# Changing a nanobody against a zinc-specific metallo-regulatory protein

The target, a zinc-specific metallo-regulatory protein from Bacillota: MEDINSILSKVGLKCTKQRISVMQVLSDADAPLTVENIYDKVDGMSLSTVYRIAEKLCEKGIVSKHTIQDSDKFYYELINGEHRHYAICLGCKEMRYVDICPVHSPHIDNFTVTGHKLEIYGYCDKCQKKRDTKTN

The starting nanobody binder, numbered sequentially along its chain: QVQLQESGGGLVQPGGSLRLSCAASGSTISDKTVGWYRQAPGKQREPVAISRIFGRTKYAEPVKGRFTISRDNAQNKVYLQMNSLKPEDTAVYYCWLFRLLGSTSSWGQGTQVTVSS

Computed backbone of the complex, before any changes:
Amino acid sequence: MEDINSILSKVGLKCTKQRISVMQVLSDADAPLTVENIYDKVDGMSLSTVYRIAEKLCEKGIVSKHTIQDSDKFYYELINGEHRHYAICLGCKEMRYVDICPVHSPHIDNFTVTGHKLEIYGYCDKCQKKRDTKTN
Amino acid sequence: QVQLQESGGGLVQPGGSLRLSCAASGSTISDKTVGWYRQAPGKQREPVAISRIFGRTKYAEPVKGRFTISRDNAQNKVYLQMNSLKPEDTAVYYCWLFRLLGSTSSWGQGTQVTVSS
């Protein structure tokens, strides 16, 4: 709580109850979250208010926003400086962190590499069970 | 400029313990994400323990229950207590600090930990 207030103040944002709530949900998450995911975990906020707060936090460099192919949803997470990739369930569209980066530093002539993207797709156990029962 | 100086590495027998220390200058650690990475010969540098400014402290799976990251904000130091050491823990251990404003990582020079069989 104290650390959240300090960071908000440092980027010039008032430490409102609503901003602290969104920050707390993101800090407790085990994966990037959609606006709907955040909304389900906060009280007294509309979806539009959650979206506006998440976007402002992105503007201030506290939160990063991700898009993935074949999804019209934005996923948000706190910036921690960790190099991370994500797996996406094609059934429920939930993301999960992938702890290992399989990309080694590529050499490219006359080019400074600053990053890469890796998208991994599949099905979580719950969604895979649904697929398995449909084969009958 | 942020400078990180590791110490406390060395040679230890399997089952032994070491405590790594990292002294930071040029930045306070109290409002930063800090951590320890390691690199064994022929392997990529990998995270070991990360103390986040938000959320839970994270440990790599092979070290859970054996390693503990901690801070001393007054002395501006980060520690890694390593217990029940195994030969596979042999690596150079690096202190890491992330500054959110500017999105900047800083690294120490590393300290060698060797667990002899």

All structures and binding outcomes here are predictions from computed models, not measurements.

## I50G/L100I/L101Y

Q: Binder Ile50 rests against target Glu82, Leu100 meets target Ile62 and Ile79, and Leu101 grazes target Val11. Is I50G/L100I/L101Y a predicted improvement over the starting design, our initial reference?

A: No, it is a large step backward, with no reliable pose. Glycine may remove useful packing, but the three effects cannot be separated.

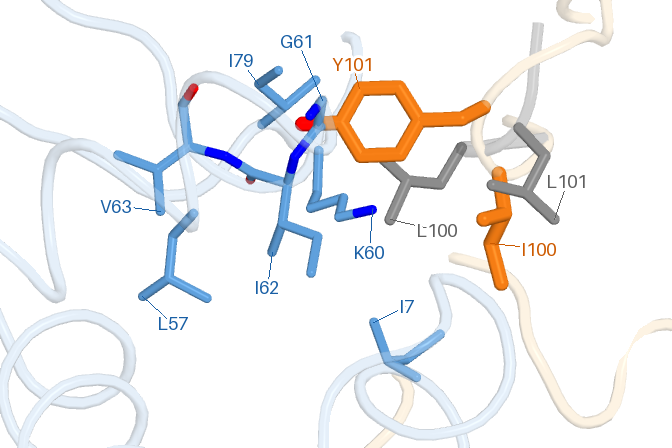
L100I/L101Y is overlaid on the reference pose near target Ile62 and Ile79, with old side chains gray, new ones orange and target residues blue. In every panel, a dashed line is a polar contact in that particular model; the description keeps to bonds found in a majority of the models.

## F54S/G55M/F98Y

Q: Binder Phe54 nestles among target Ile4, Ile7, Met23 and Leu78, Gly55 brushes target Ser27, and Phe98 covers target Ile79, Asn80 and Gly81. Is F54S/G55M/F98Y harmful or helpful?

A: Very harmful, the prediction suggests, and the mutant's placement is uncertain. A small, polar serine probably suits that hydrophobic patch poorly.

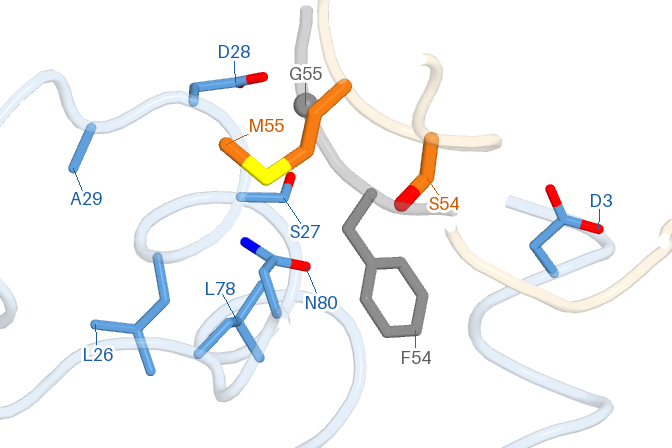
F54S/G55M is overlaid on the reference pose near target Ser27 and Leu78.

## S30Y/D31Q/F54V

Q: Binder Ser30 has no lasting contact, Asp31 forms a salt bridge with target Lys10, and Phe54 occupies the hydrophobic patch. Where does S30Y/D31Q/F54V land relative to the reference?

A: Far below it in the prediction, without a trustworthy pose. Valine is hydrophobic but may be too short, though the other changes could also contribute.

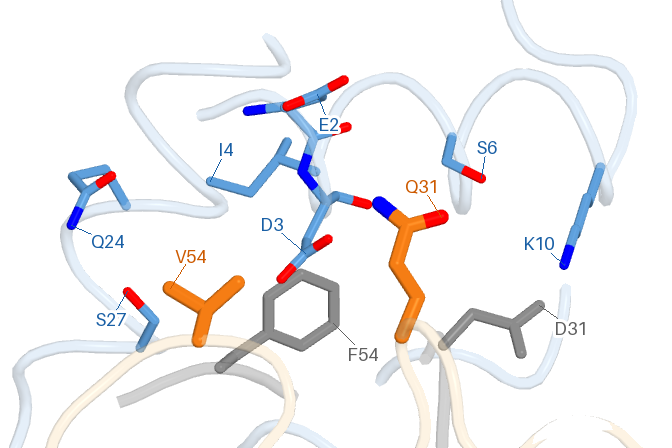
D31Q/F54V is overlaid on the reference pose near target Ile4 and Lys10.

## I53H/F54W/F98S

Q: Binder Ile53 skims target Ile7, Phe54 sits in the hydrophobic patch, and Phe98 lies along the target's Ile79–Gly81 loop. Will I53H/F54W/F98S let the binder engage more strongly?

A: No, predicted binding is much weaker, and no convincing complex emerges. Tryptophan might crowd the patch, while serine might leave the loop uncovered.

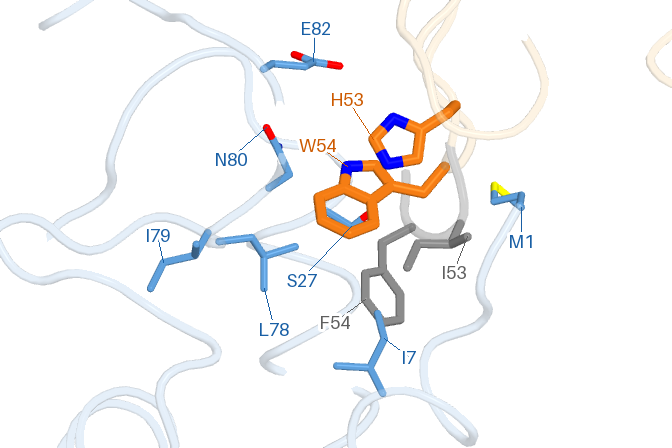
I53H/F54W appears with target Ile7, Leu78 and Asn80.

## R52W/W96T

Q: Binder Arg52 touches target Asn80 and forms a salt bridge with target Glu82, close to the target's like-charged Arg84. Binder Trp96 leans on target Gly81 and Glu82. Does R52W/W96T improve on the reference?

A: No, it is predicted to be far worse and cannot be placed reliably. Losing the charge pair, the broad aromatic surface or both could be responsible.

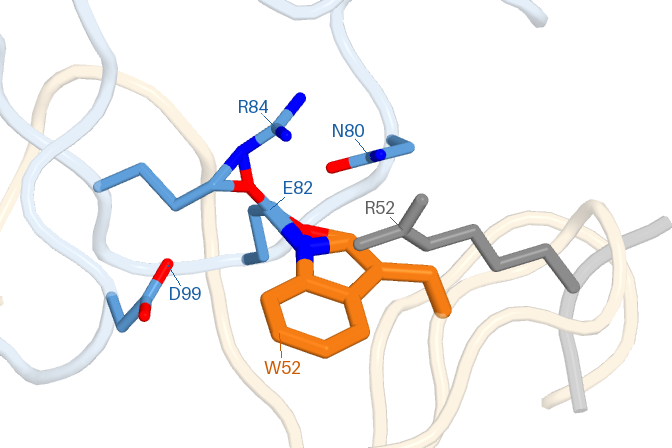
R52W appears with target Asn80, Glu82 and Arg84.

## T33H/F98V

Q: Binder Thr33 just reaches target Asn80, in the loop that binder Phe98 covers. Does T33H/F98V hurt or help?

A: It is predicted to hurt badly, leaving the pose unresolved. Histidine may be too bulky here, or valine too small to replace the ring.

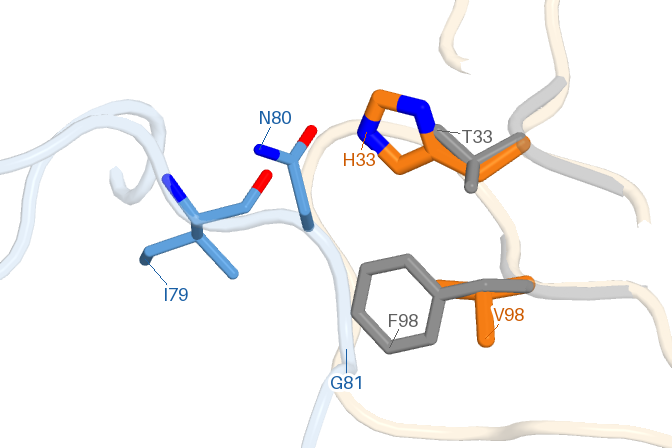
T33H/F98V is overlaid on the reference pose beside target Ile79, Asn80 and Gly81.

## L100N

Q: Binder Leu100, in CDR3, lies against target Ile62 and Ile79. Where does L100N fall relative to the reference?

A: Far below it, as computed, with no dependable pose. Asparagine is close to leucine in size, so the likely problem is a polar amide facing hydrocarbon side chains that offer no hydrogen bonds.

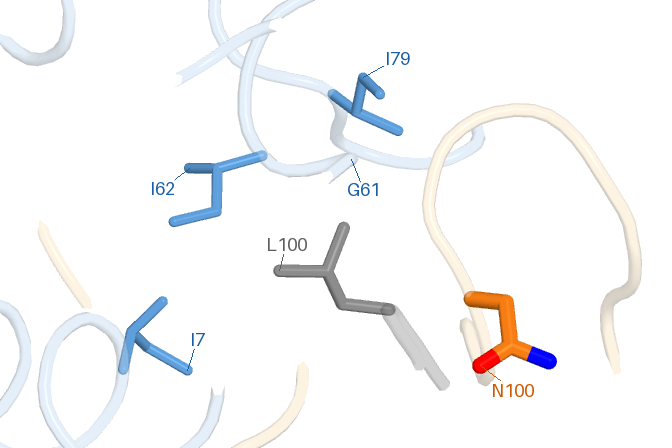
L100N is overlaid on the reference pose near target Ile62 and Ile79.

## S30L/G55R/F98I

Q: Binder Ser30 lacks a regular partner, Gly55 lightly touches target Ser27, and Phe98 covers the target's Ile79–Gly81 loop. Will S30L/G55R/F98I strengthen engagement?

A: No, it is expected to weaken it greatly, and the pose is unclear. Isoleucine may not replace a flat ring, or arginine may not fit where glycine does.

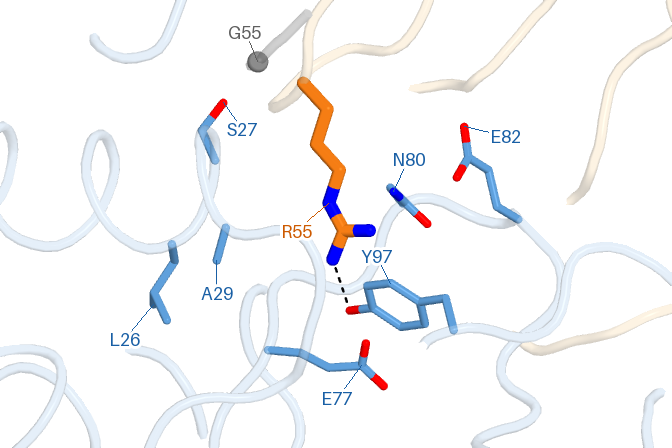
G55R appears with target Ser27, Glu77 and Asn80.

## K58R

Q: Binder Lys58, in CDR2, forms a salt bridge with target Asp99. Is K58R an improvement over the reference?

A: Yes, a predicted improvement, and it becomes the reference. Arg58 pairs with target Glu82 and lies against target Arg84 despite their like charges, while binder Arg56 gains a salt bridge to target Asp30. Arginine's broad, flat guanidinium group may combine charge pairing and packing better than lysine's amine.

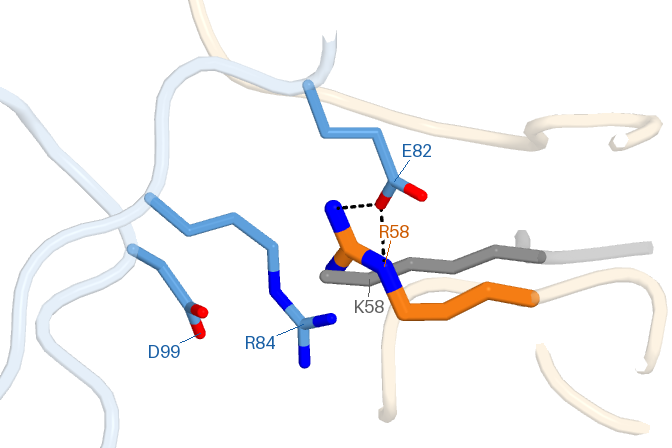
K58R appears with target Glu82, Arg84 and Asp99.

## D31A/T33S

Q: Binder Asp31 pairs with target Lys10, and Thr33 grazes target Asn80. Is D31A/T33S harmful or helpful?

A: Helpful, by the prediction, so this mutant is the new reference. Ala31 gives up the salt bridge and only brushes target Asp3 and Ile7. Ser33 hydrogen-bonds to the backbone of target Asn80, the backbones of binder Ile53 and Phe54 also bond to that residue, and binder Arg52 gains packing against target Glu82. Smaller side chains may let the loops settle closer, though neither change is tested alone.

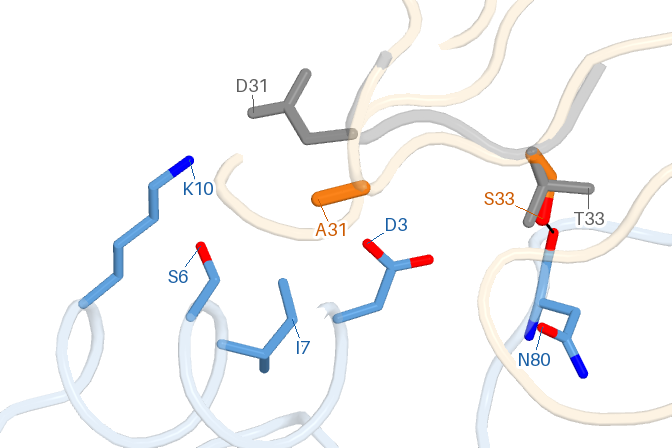
D31A/T33S appears with target Ile7, Lys10 and Asn80.

## F54L

Q: Binder Phe54 now contacts target Ile4, Ile7, Met23, Ile62, Leu78 and Asn80. Where does F54L land relative to the reference?

A: Far below it in the prediction. Leu54 keeps target Ile4, Ile7 and Leu78 and adds Asp3, but loses the rest. Hydrogen bonds to target Asn80 and Ser27 also disappear, suggesting that the phenyl ring both fills the patch and positions neighboring residues.

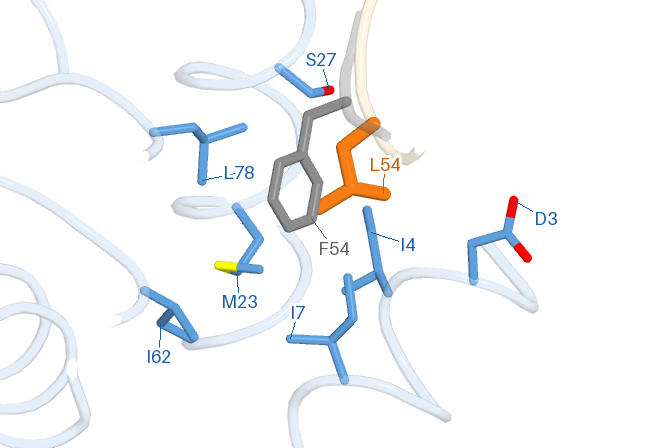
F54L appears with target Ile4, Ile7, Met23 and Leu78.

## R52Q

Q: Binder Arg52 rests on target Asn80 and Glu82, near the target's positive Arg84. Will R52Q let the binder engage more strongly?

A: No, less strongly, as modelled. Gln52 still touches target Asn80 and hydrogen-bonds to Glu82, but binder Ile53 and Phe54 lose their backbone bonds to Asn80. That loss seems to outweigh both the relief from repulsion and new contacts with target Asp3, Ile7 and Asp28.

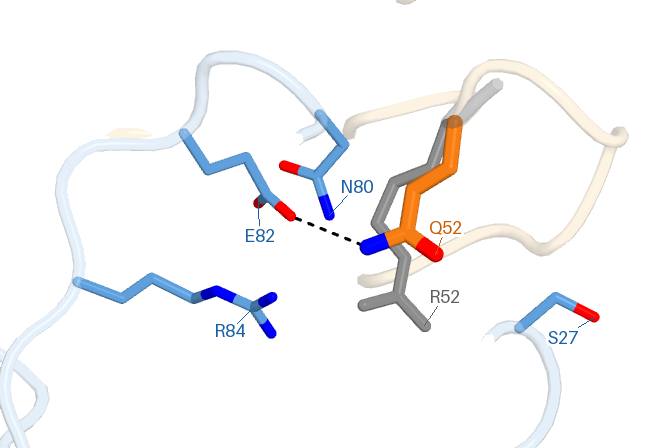
R52Q appears with target Asn80, Glu82 and Arg84.

## R58I/F98W

Q: Binder Arg58 pairs with target Glu82 and touches Arg84, while binder Phe98 covers the target's Ile79–Gly81 loop. Does R58I/F98W improve on the reference?

A: No, it is a predicted step backward. Trp98 covers the same loop, and Ile58 touches target Glu82 and Arg84 without a salt bridge. The missing charge is a plausible cause, although tryptophan's bulk may matter too.

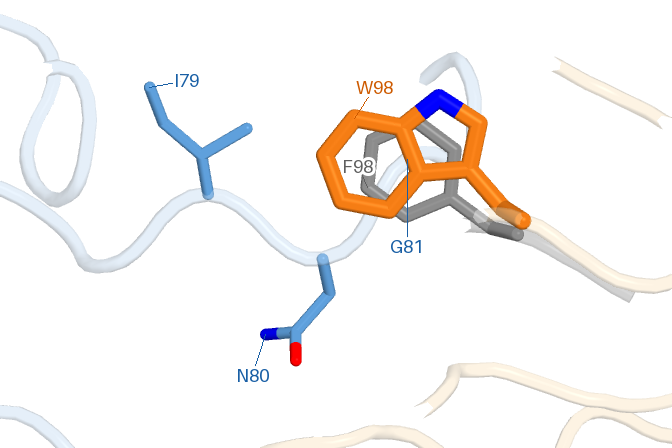
F98W appears with target Ile79, Asn80 and Gly81.

## R99D/G102L/T104S

Q: Binder Arg99, Gly102 and Thr104, all in CDR3, make no persistent contact with the target. Does R99D/G102L/T104S hurt or help?

A: It is predicted to help, and becomes the reference. The new residues make no lasting contact either, and binder Leu100 loses its packing against target Ile62. The contacts do not explain this gain.

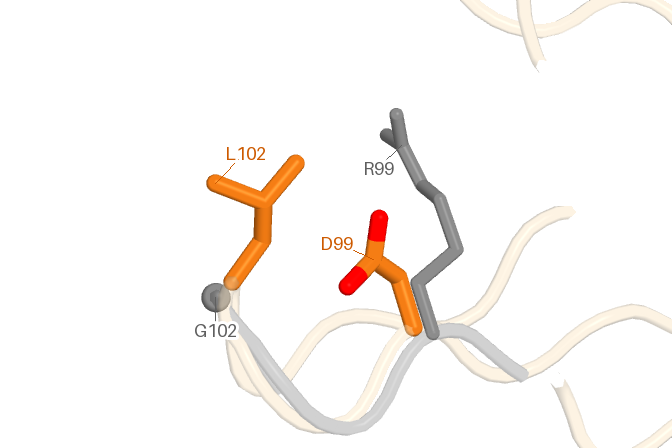
R99D/G102L appears with no target residue close enough to draw.

## R52E/L100F

Q: In this reference, binder Arg52 touches target Asn80 and forms a salt bridge with Glu82 near Arg84, while binder Leu100 meets target Ile7 and Ile79. Where does R52E/L100F land?

A: Far below the reference, as computed. Glu52 pairs with target Arg84, and Phe100 reaches target Ile7, Val11 and Ile62 but leaves Ile79. Despite some new contacts elsewhere, binder Phe54 loses target Asn80, and binder Arg58 loses its bridge to target Glu82. Either the reversed charge or the larger ring may shift the interface.

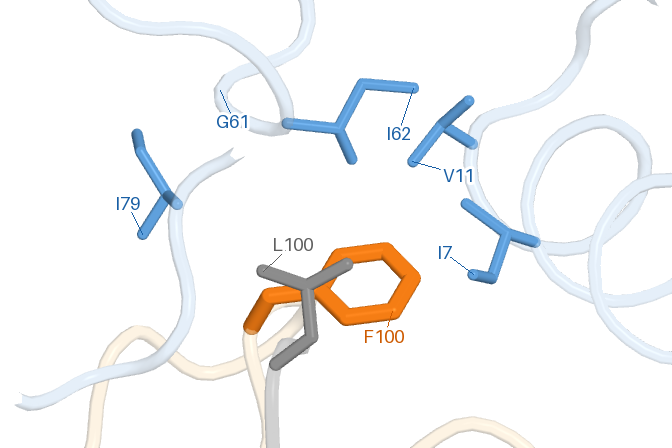
L100F appears with target Ile7, Val11, Ile62 and Ile79.

## R58S

Q: Binder Arg58 now forms salt bridges with target Glu82 and Asp99 and lies against Arg84. Will R58S strengthen engagement?

A: No, predicted binding is much weaker. Ser58 hydrogen-bonds to target Asp99 and touches Ile100, and binder Lys64 pairs with target Asp99. However, binder Gln44 loses its hydrogen bond to target His104, and binder Ile50 loses target Glu82. Together with R58I/F98W, this suggests that the site prefers a long, positive side chain.

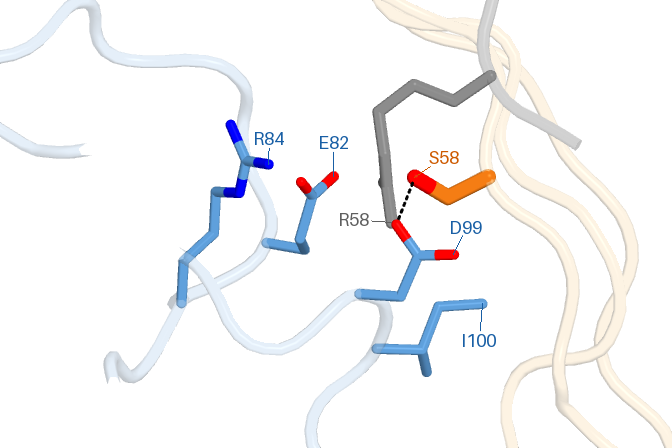
R58S appears with target Glu82, Arg84, Asp99 and Ile100.

## What the predictions favor

The best design carries D31A/T33S/K58R/R99D/G102L/T104S and is predicted to bind far better than the start, with a confidently modelled interface.

Its sequence: QVQLQESGGGLVQPGGSLRLSCAASGSTISAKSVGWYRQAPGKQREPVAISRIFGRTRYAEPVKGRFTISRDNAQNKVYLQMNSLKPEDTAVYYCWLFDLLLSSSSWGQGTQVTVSS

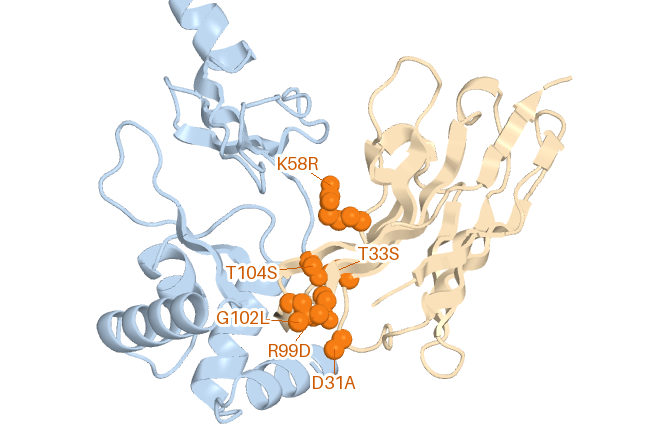
The final complex shows the target in pale blue, the binder in pale orange and the changed side chains as orange spheres.

For the target's hydrophobic surface, the predictions favor phenylalanine at binder position 54, against target Ile4, Ile7, Met23 and Leu78, and leucine at 100, beside target Ile79. Binder Trp96 and Phe98 also seem worth keeping against the loop around target Gly81, although neither is changed alone.

For the polar surface, they favor arginines at binder positions 52 and 58, facing target Glu82, with Arg58 also reaching target Asp99. They also favor the small binder pair Ala31 and Ser33, and hydrogen bonds to target Asn80 from binder Ser33 and the backbones of Ile53 and Phe54.

The predictions argue against shrinking binder Phe54, making position 100 polar, removing the positive charge at 52 or 58, or trading the bonds to target Asn80 for contacts elsewhere.